Variants of a minibinder against a bacterial DUF4760 domain-containing protein

The starting design is a 70-residue minibinder that sits against a mostly helical surface of a bacterial DUF4760 domain-containing protein. Its second helix supplies most of the contacts, and its first helix and the connecting loop add the rest.

Target sequence: MDLQTVQLSIQAFSSTVVACGIVFAGLQFRHWRRVAHVSNFTKLVELQMHLREMRVEDPSLAEVYRHDTLGMRDSREVQEYFFNLMQLSVFEIVWFSRQEGLLPRDYFESWEKRMREIAAEESFRRMFTGPSMKIMHDDFQRYIATLVDSTPPRPAPATPPVTIHTPPAGA

Starting design: SEPERKKEAARVRLQEGDNRKDALLEIIAANPDDPEVVSKAIDGIEQVVGEAMETVREALKVIKAEKAAQ

Predicted starting complex, target first:
């Protein structure tokens, strides 16, 4: 075997190793970008949930956020609205993680089944069809609208909730 | 009245924070494929949310004091 053949073989092997390394680094970088996108989206949704959680805990905050609660008459209606919005936001994170390939399909299907149960509730459907709300991801808006439309409404319970407050007269 | 002035100040501060948040959301929308830019914009939104939570806590004190005086 001559020296030129050995040198060409070494060069071909080295070039192949370099090419594989570049492809691997590119695939790792693509994966890292997907993880970063989900992490960013999750944090953004979590930041919104902090403020929404405070509004569930104390519906009197409507006095300083009044444009969001126009047409809501009592504290329970405000609490139901924001609690349902928080549940939807949790599901949006789950959905986005699935779209980025970072969530197993069977785990997503369990969450989807739970979301269909929530979407059957009258209080959720009132929130969904009520005052304008913004969902961060347009594809999720289309997806969730389809999910709600395909979910039969749950029949009203035989016994209504114990207390539905008549709004106080005047301020 | 002083309680209504304090509540109106809170509304203005929360609206100013929401305007800053909306501007940061526009940066995110303009750079969807750049996680570094998006991450920095989200840090700004975190600051806005922190300030909003502080404003909310102060407003709750005013609201609760007003109701206790009833």

The middle of helix 2 covers the target's nonpolar L44, L47, L51 and M54. Its N-terminal end lies by the target's N40 and K43, while its C-terminal end joins helix 1 around the target's E63 and V64. All structures and effects on binding described here are computed, not measured. Each mutant is made from, and compared with, the best design so far, called the template.

1. I45→L changes a helix 2 residue that rests against the target's L44. The mutant is predicted to bind far more weakly, and the starting design remains the template. It cannot be placed reliably on the target, so its contacts are unknown. Leucine matches isoleucine in size and is similarly nonpolar, which suggests that side-chain shape matters here.

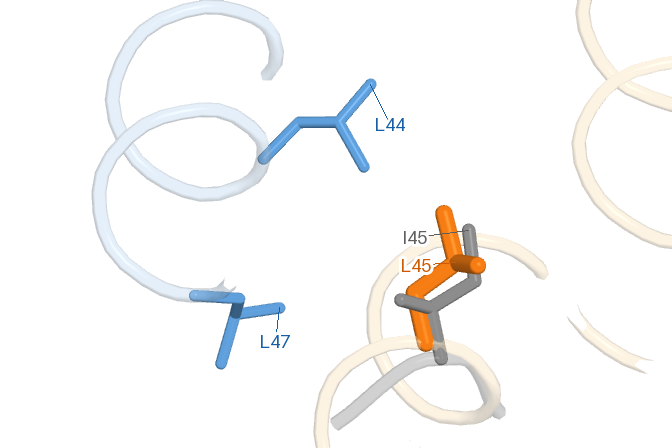
I45→L overlaid on the template's pose, with the old side chain in gray, the new one in orange and the target's L44 and L47 in blue. Throughout, dashed lines are the polar contacts of just the one model drawn; only those that persist from model to model count as bonds in the text.

2. I63→Y replaces a residue late in helix 2 that touches the target's S60 and E63. This change is expected to reduce affinity sharply and is dropped. No dependable model of the complex emerges. The larger ring may be hard to accommodate in the starting design, though there are no contacts to confirm this.

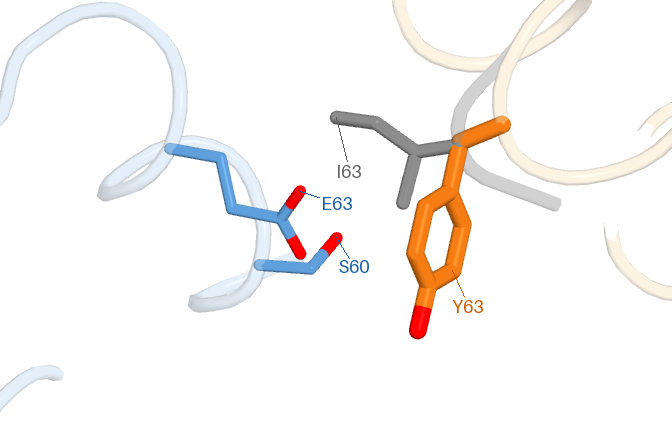
I63→Y overlaid on the template's pose, beside the target's S60 and E63.

3. A52→Q lengthens a small side chain in the middle of helix 2 that meets the target's L51. The result is a better predicted binder and becomes the template, so Q52 is carried forward. Glutamine contacts the same leucine and has no new partner. Its methylene groups plausibly cover more of L51 than a methyl group can, while its amide could stay in water.

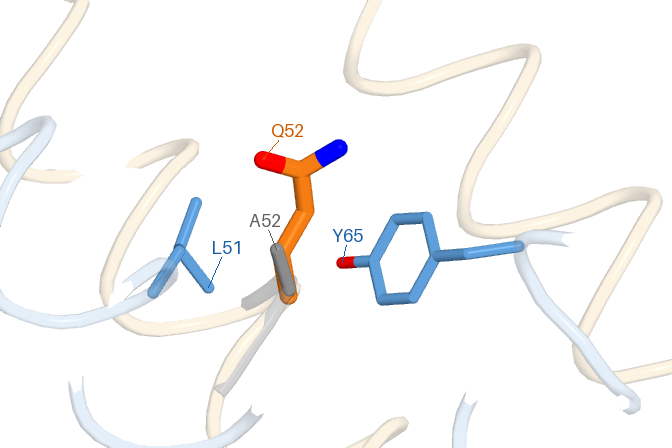
A52→Q with the target's L51 and Y65.

4. E46→K reverses the charge of a helix 2 residue that forms a salt bridge with the target's K43 and lies against its L47. The mutant is predicted to bind more weakly and is set aside. Lysine keeps the L47 contact but loses the bridge, and the binder's P35 loses its contact with the target's A36 and its backbone hydrogen bond to N40. The likely cost is putting a positive charge where K43 had a negative partner.

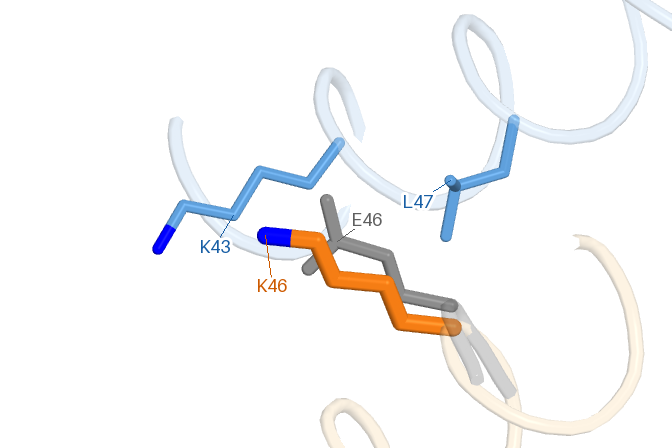
E46→K with the target's K43 and L47.

5. I63→V trims one carbon from the side chain that touches the target's S60 and E63. This makes a much poorer predicted binder, and isoleucine stays. Valine still meets E63 but no longer reaches S60. The end of helix 2 may need a side chain long enough to seat it, although the penalty is large for so small a difference in contacts.

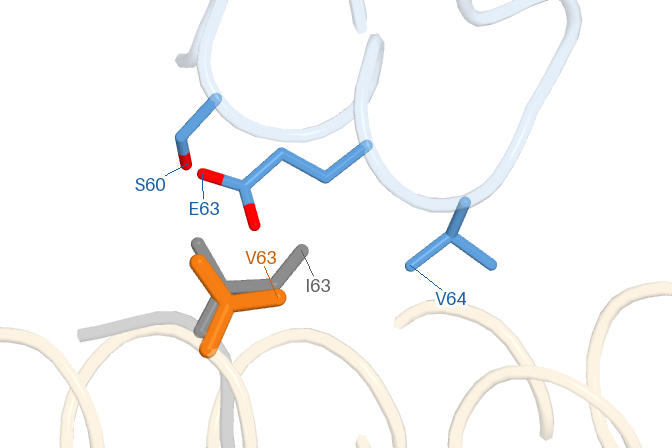
I63→V near the target's S60, E63 and V64.

6. R11→V alters helix 1, where arginine hydrogen-bonds to the backbone of the target's E63, touches its V64 and sits near its like-charged R66. Predicted affinity is about the same, and the template is kept. Valine retains only the V64 contact. The binder's E8 gains a salt bridge with R66, while its K64 loses one with the target's D58. The new bridge and relief from repulsion may offset the lost bonds.

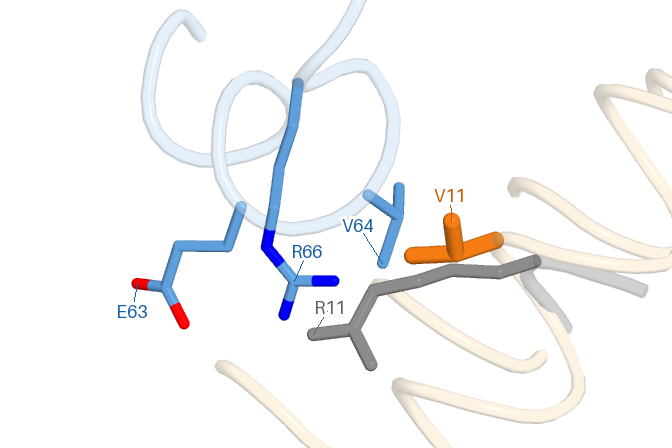
R11→V with the target's E63, V64 and R66.

7. I63→Y again replaces the isoleucine beside the target's S60 and E63, now in the template carrying Q52. This time the change is expected to leave affinity roughly unaltered, and it is not adopted. Tyrosine lies against the target's E63 and V64. The binder's D18 gains a hydrogen bond to the target's Y65 and a contact with H67, but its K7 and R11 lose their bonds to E63, and R11 leaves V64. The ring seems to trade one set of helix 1 contacts for another. The contrast with mutant 2 suggests that its effect depends on the rest of the binder.

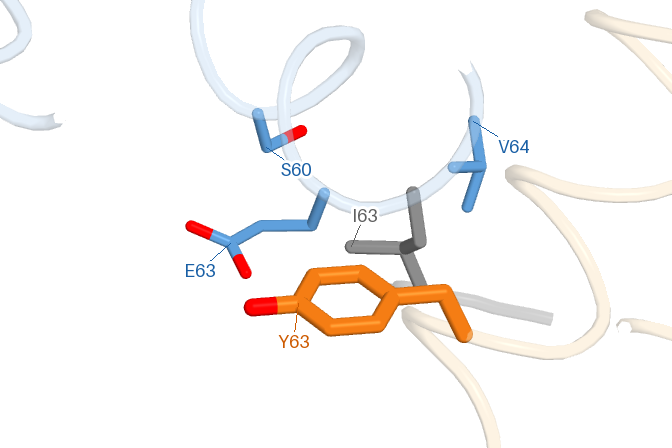
I63→Y near the target's S60, E63 and V64.

8. V49→F puts an aromatic ring in the middle of helix 2, where valine nestles against the target's L47 and L51. Predicted binding is far weaker, so valine is retained. The mutant has no trustworthy bound structure. A reasonable guess is that the space by these leucines is tight, and that phenylalanine pushes the helices apart despite its suitably nonpolar chemistry.

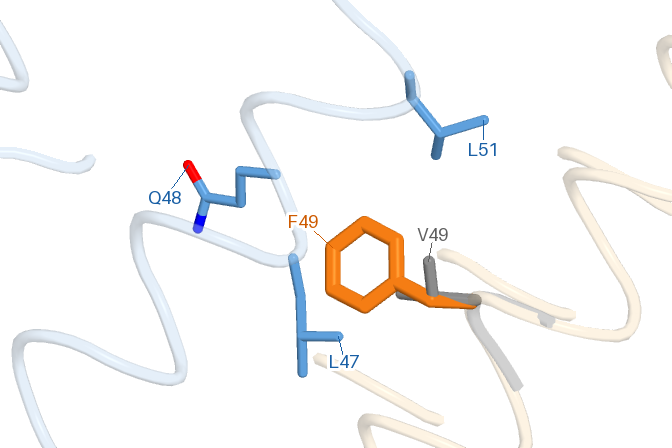
V49→F overlaid on the template's pose, with the target's L47, Q48 and L51.

9. I42→S places a small polar residue early in helix 2, where isoleucine touches the target's N40 and K43. The mutant is predicted to bind about as tightly as the template, which stands. Serine hydrogen-bonds to N40. The binder's D33 and D43 gain salt bridges with the target's R33 and K43, and its K21 gains a hydrogen bond to Q48. These may compensate for losses that include the contact between the binder's L25 and the target's L44.

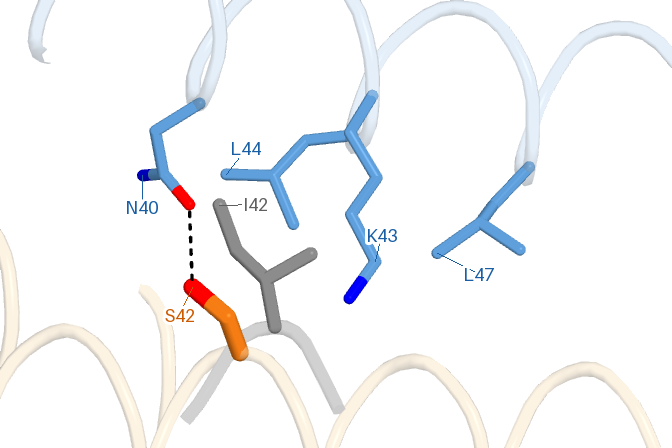
I42→S among the target's N40, K43, L44 and L47.

10. V38→R changes a residue near the start of helix 2 that leans on the target's N40. It is expected to reduce affinity and is left out. Arginine only grazes N40, and the binder's P35 loses its hold on the target's A36 and N40. The binder's D33 swaps a backbone hydrogen bond to the target's R33 for a salt bridge. A compact side chain probably fits against N40 better than a long, charged one.

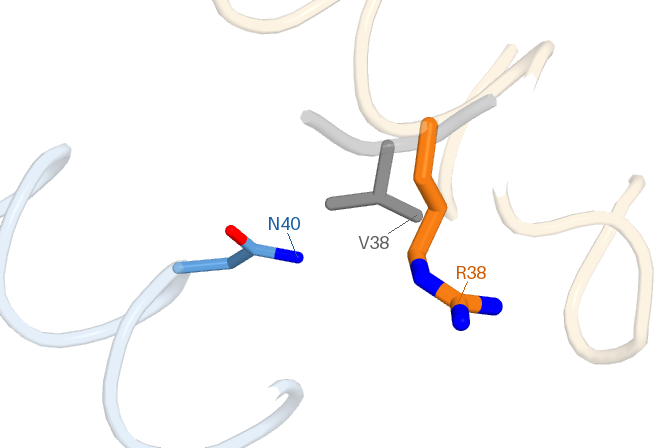
V38→R beside the target's N40.

11. K64→N replaces a lysine late in helix 2 that forms a salt bridge with the target's D58. The mutant is a poorer predicted binder, and lysine stays. Asparagine makes no lasting contact with the target. It is shorter and uncharged, so loss of the charge pair is the simplest explanation.

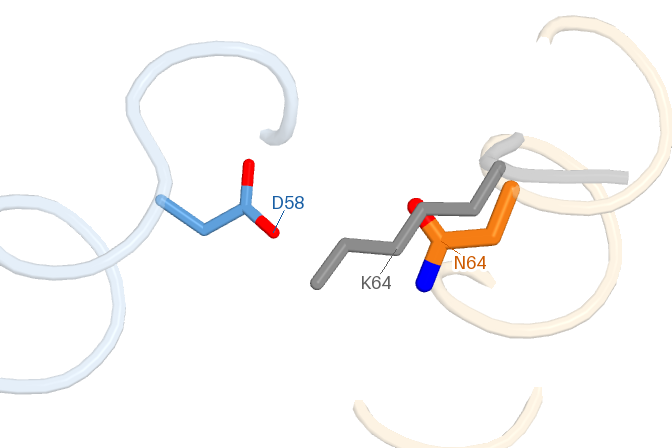
K64→N beside the target's D58.

12. R57→I substitutes a branched nonpolar residue for a helix 2 arginine that just brushes the target's M54. A large drop in affinity is predicted, and the change is discarded. The mutant's position on the target is uncertain, and the arginine's slight contact does not explain the result. Arginine might instead support the binder's own helix or its charge balance.

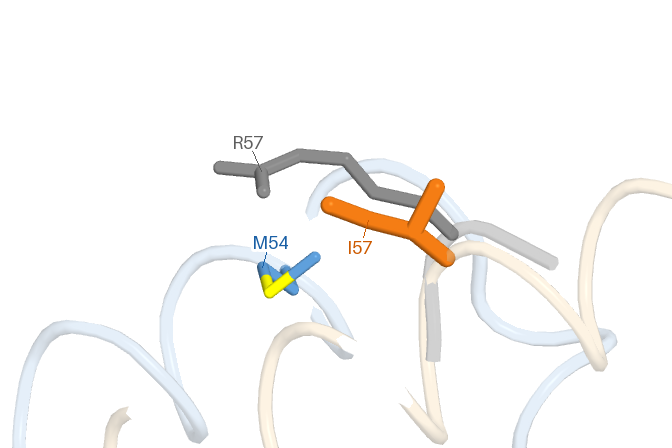
R57→I overlaid on the template's pose, near the target's M54.

13. L25→S changes a helix 1 leucine that lies against the target's L44. The mutant is predicted to bind more weakly and is not carried forward. Serine finds no consistent partner, and the backbone hydrogen bond from the binder's P35 to the target's N40 also disappears. The small hydroxyl side chain probably leaves part of L44 uncovered.

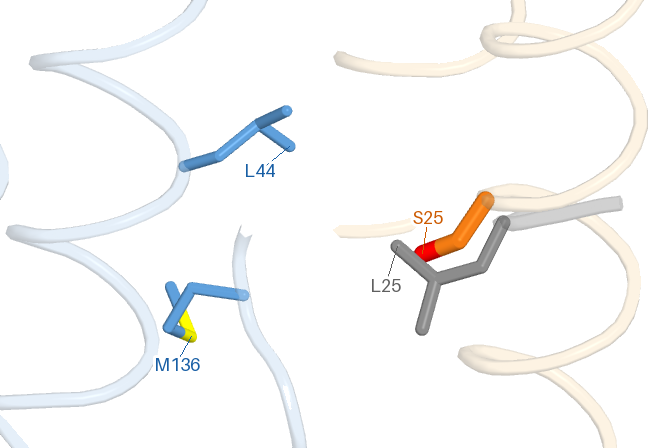
L25→S with the target's L44 and M136.

14. I42→Y brings a large ring to the position touching the target's N40 and K43. Expected affinity hardly moves, and the template keeps isoleucine. Tyrosine contacts N40 alone. The binder's P35 loses its contacts with the target's A36 and N40, and its D33 exchanges a backbone hydrogen bond for a salt bridge with R33. With serine and tyrosine both tolerated, this position appears permissive.

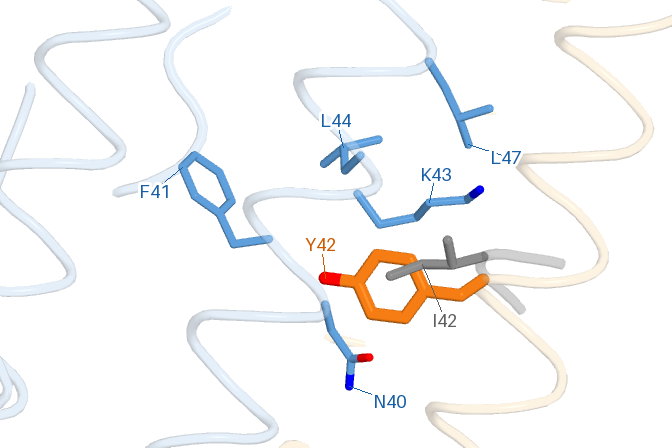
I42→Y among the target's N40, F41, K43, L44 and L47.

15. I45→Y enlarges the helix 2 side chain that rests against the target's L44. The mutant is predicted to bind far more tightly and becomes the template, carrying both Y45 and Q52. Tyrosine spans the target's L44 and L47. The binder's I28 now reaches L44 too, while its K21 and the backbone of its P32 hydrogen-bond to the target's Q48 and H37, respectively. The binder's D33 and P35 give up backbone hydrogen bonds, and P35 leaves the target's A36. The broad ring likely covers the leucines in a way that neither isoleucine nor leucine can, and may help settle helix 1 against the target.

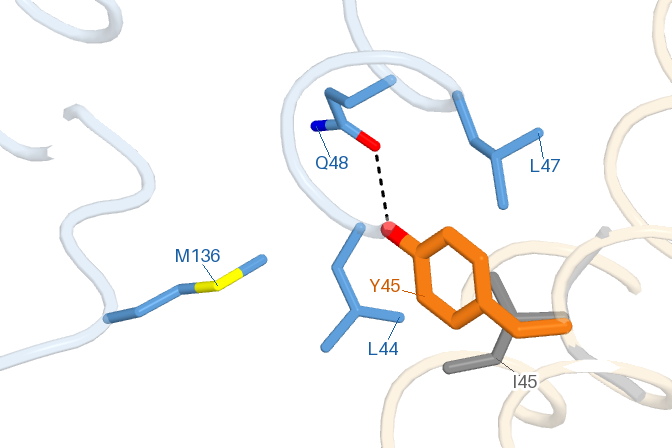
I45→Y among the target's L44, L47, Q48 and M136.

16. L60→A shortens a helix 2 residue that touches the target's D58 and L61. The result is a comparable predicted binder, and the template is unchanged. Alanine scarcely reaches L61. The binder's K21 loses its hydrogen bond to the target's Q48, and its K64 loses the bridge to D58. The contacts do not explain why these losses cost so little.

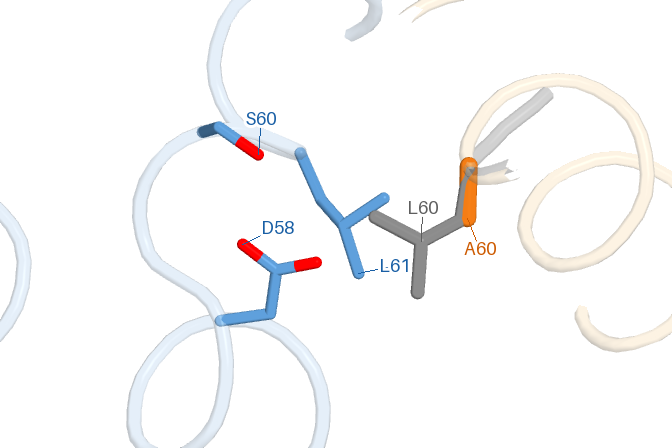
L60→A with the target's D58, S60 and L61.

The best design overall is mutant 15, which combines A52→Q and I45→Y and is predicted to bind far more tightly than the starting design, with a confidently modelled interface.

Final design: SEPERKKEAARVRLQEGDNRKDALLEIIAANPDDPEVVSKAIDGYEQVVGEQMETVREALKVIKAEKAAQ

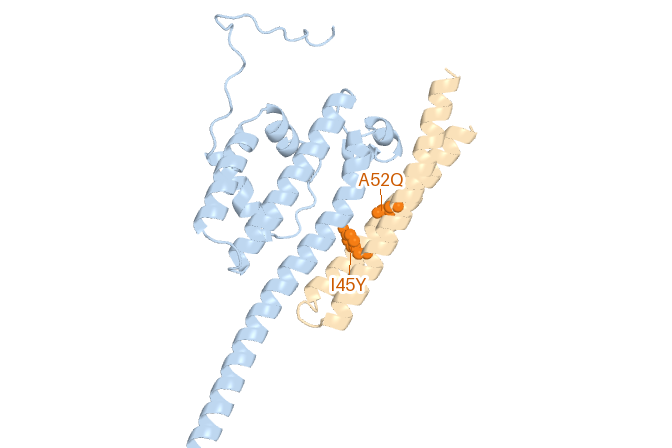
The final complex, with the target in pale blue, the binder in pale orange and the side chains from I45→Y and A52→Q as orange spheres.

Against this target, the predictions favor a binder that closely covers the target's L44, L47 and L51. On the binder, that means tyrosine at 45, a compact valine at 49, glutamine over alanine at 52 and a nonpolar leucine at 25. Around this core they favor complementary charges, with the binder's E46 facing the target's K43 and its K64 facing D58, although some mutants lose the latter bridge without a net penalty. They also favor keeping the binder's V38 and I63 near the ends of helix 2, and its R57 for reasons the contacts leave unclear.

Binder positions 11, 42 and 60 tolerate the changes tried. The predictions argue against leucine at 45, a bulky ring at 49, positive charge at 38 or 46, serine at 25, isoleucine at 57, asparagine at 64 and valine at 63, where tyrosine is at best neutral.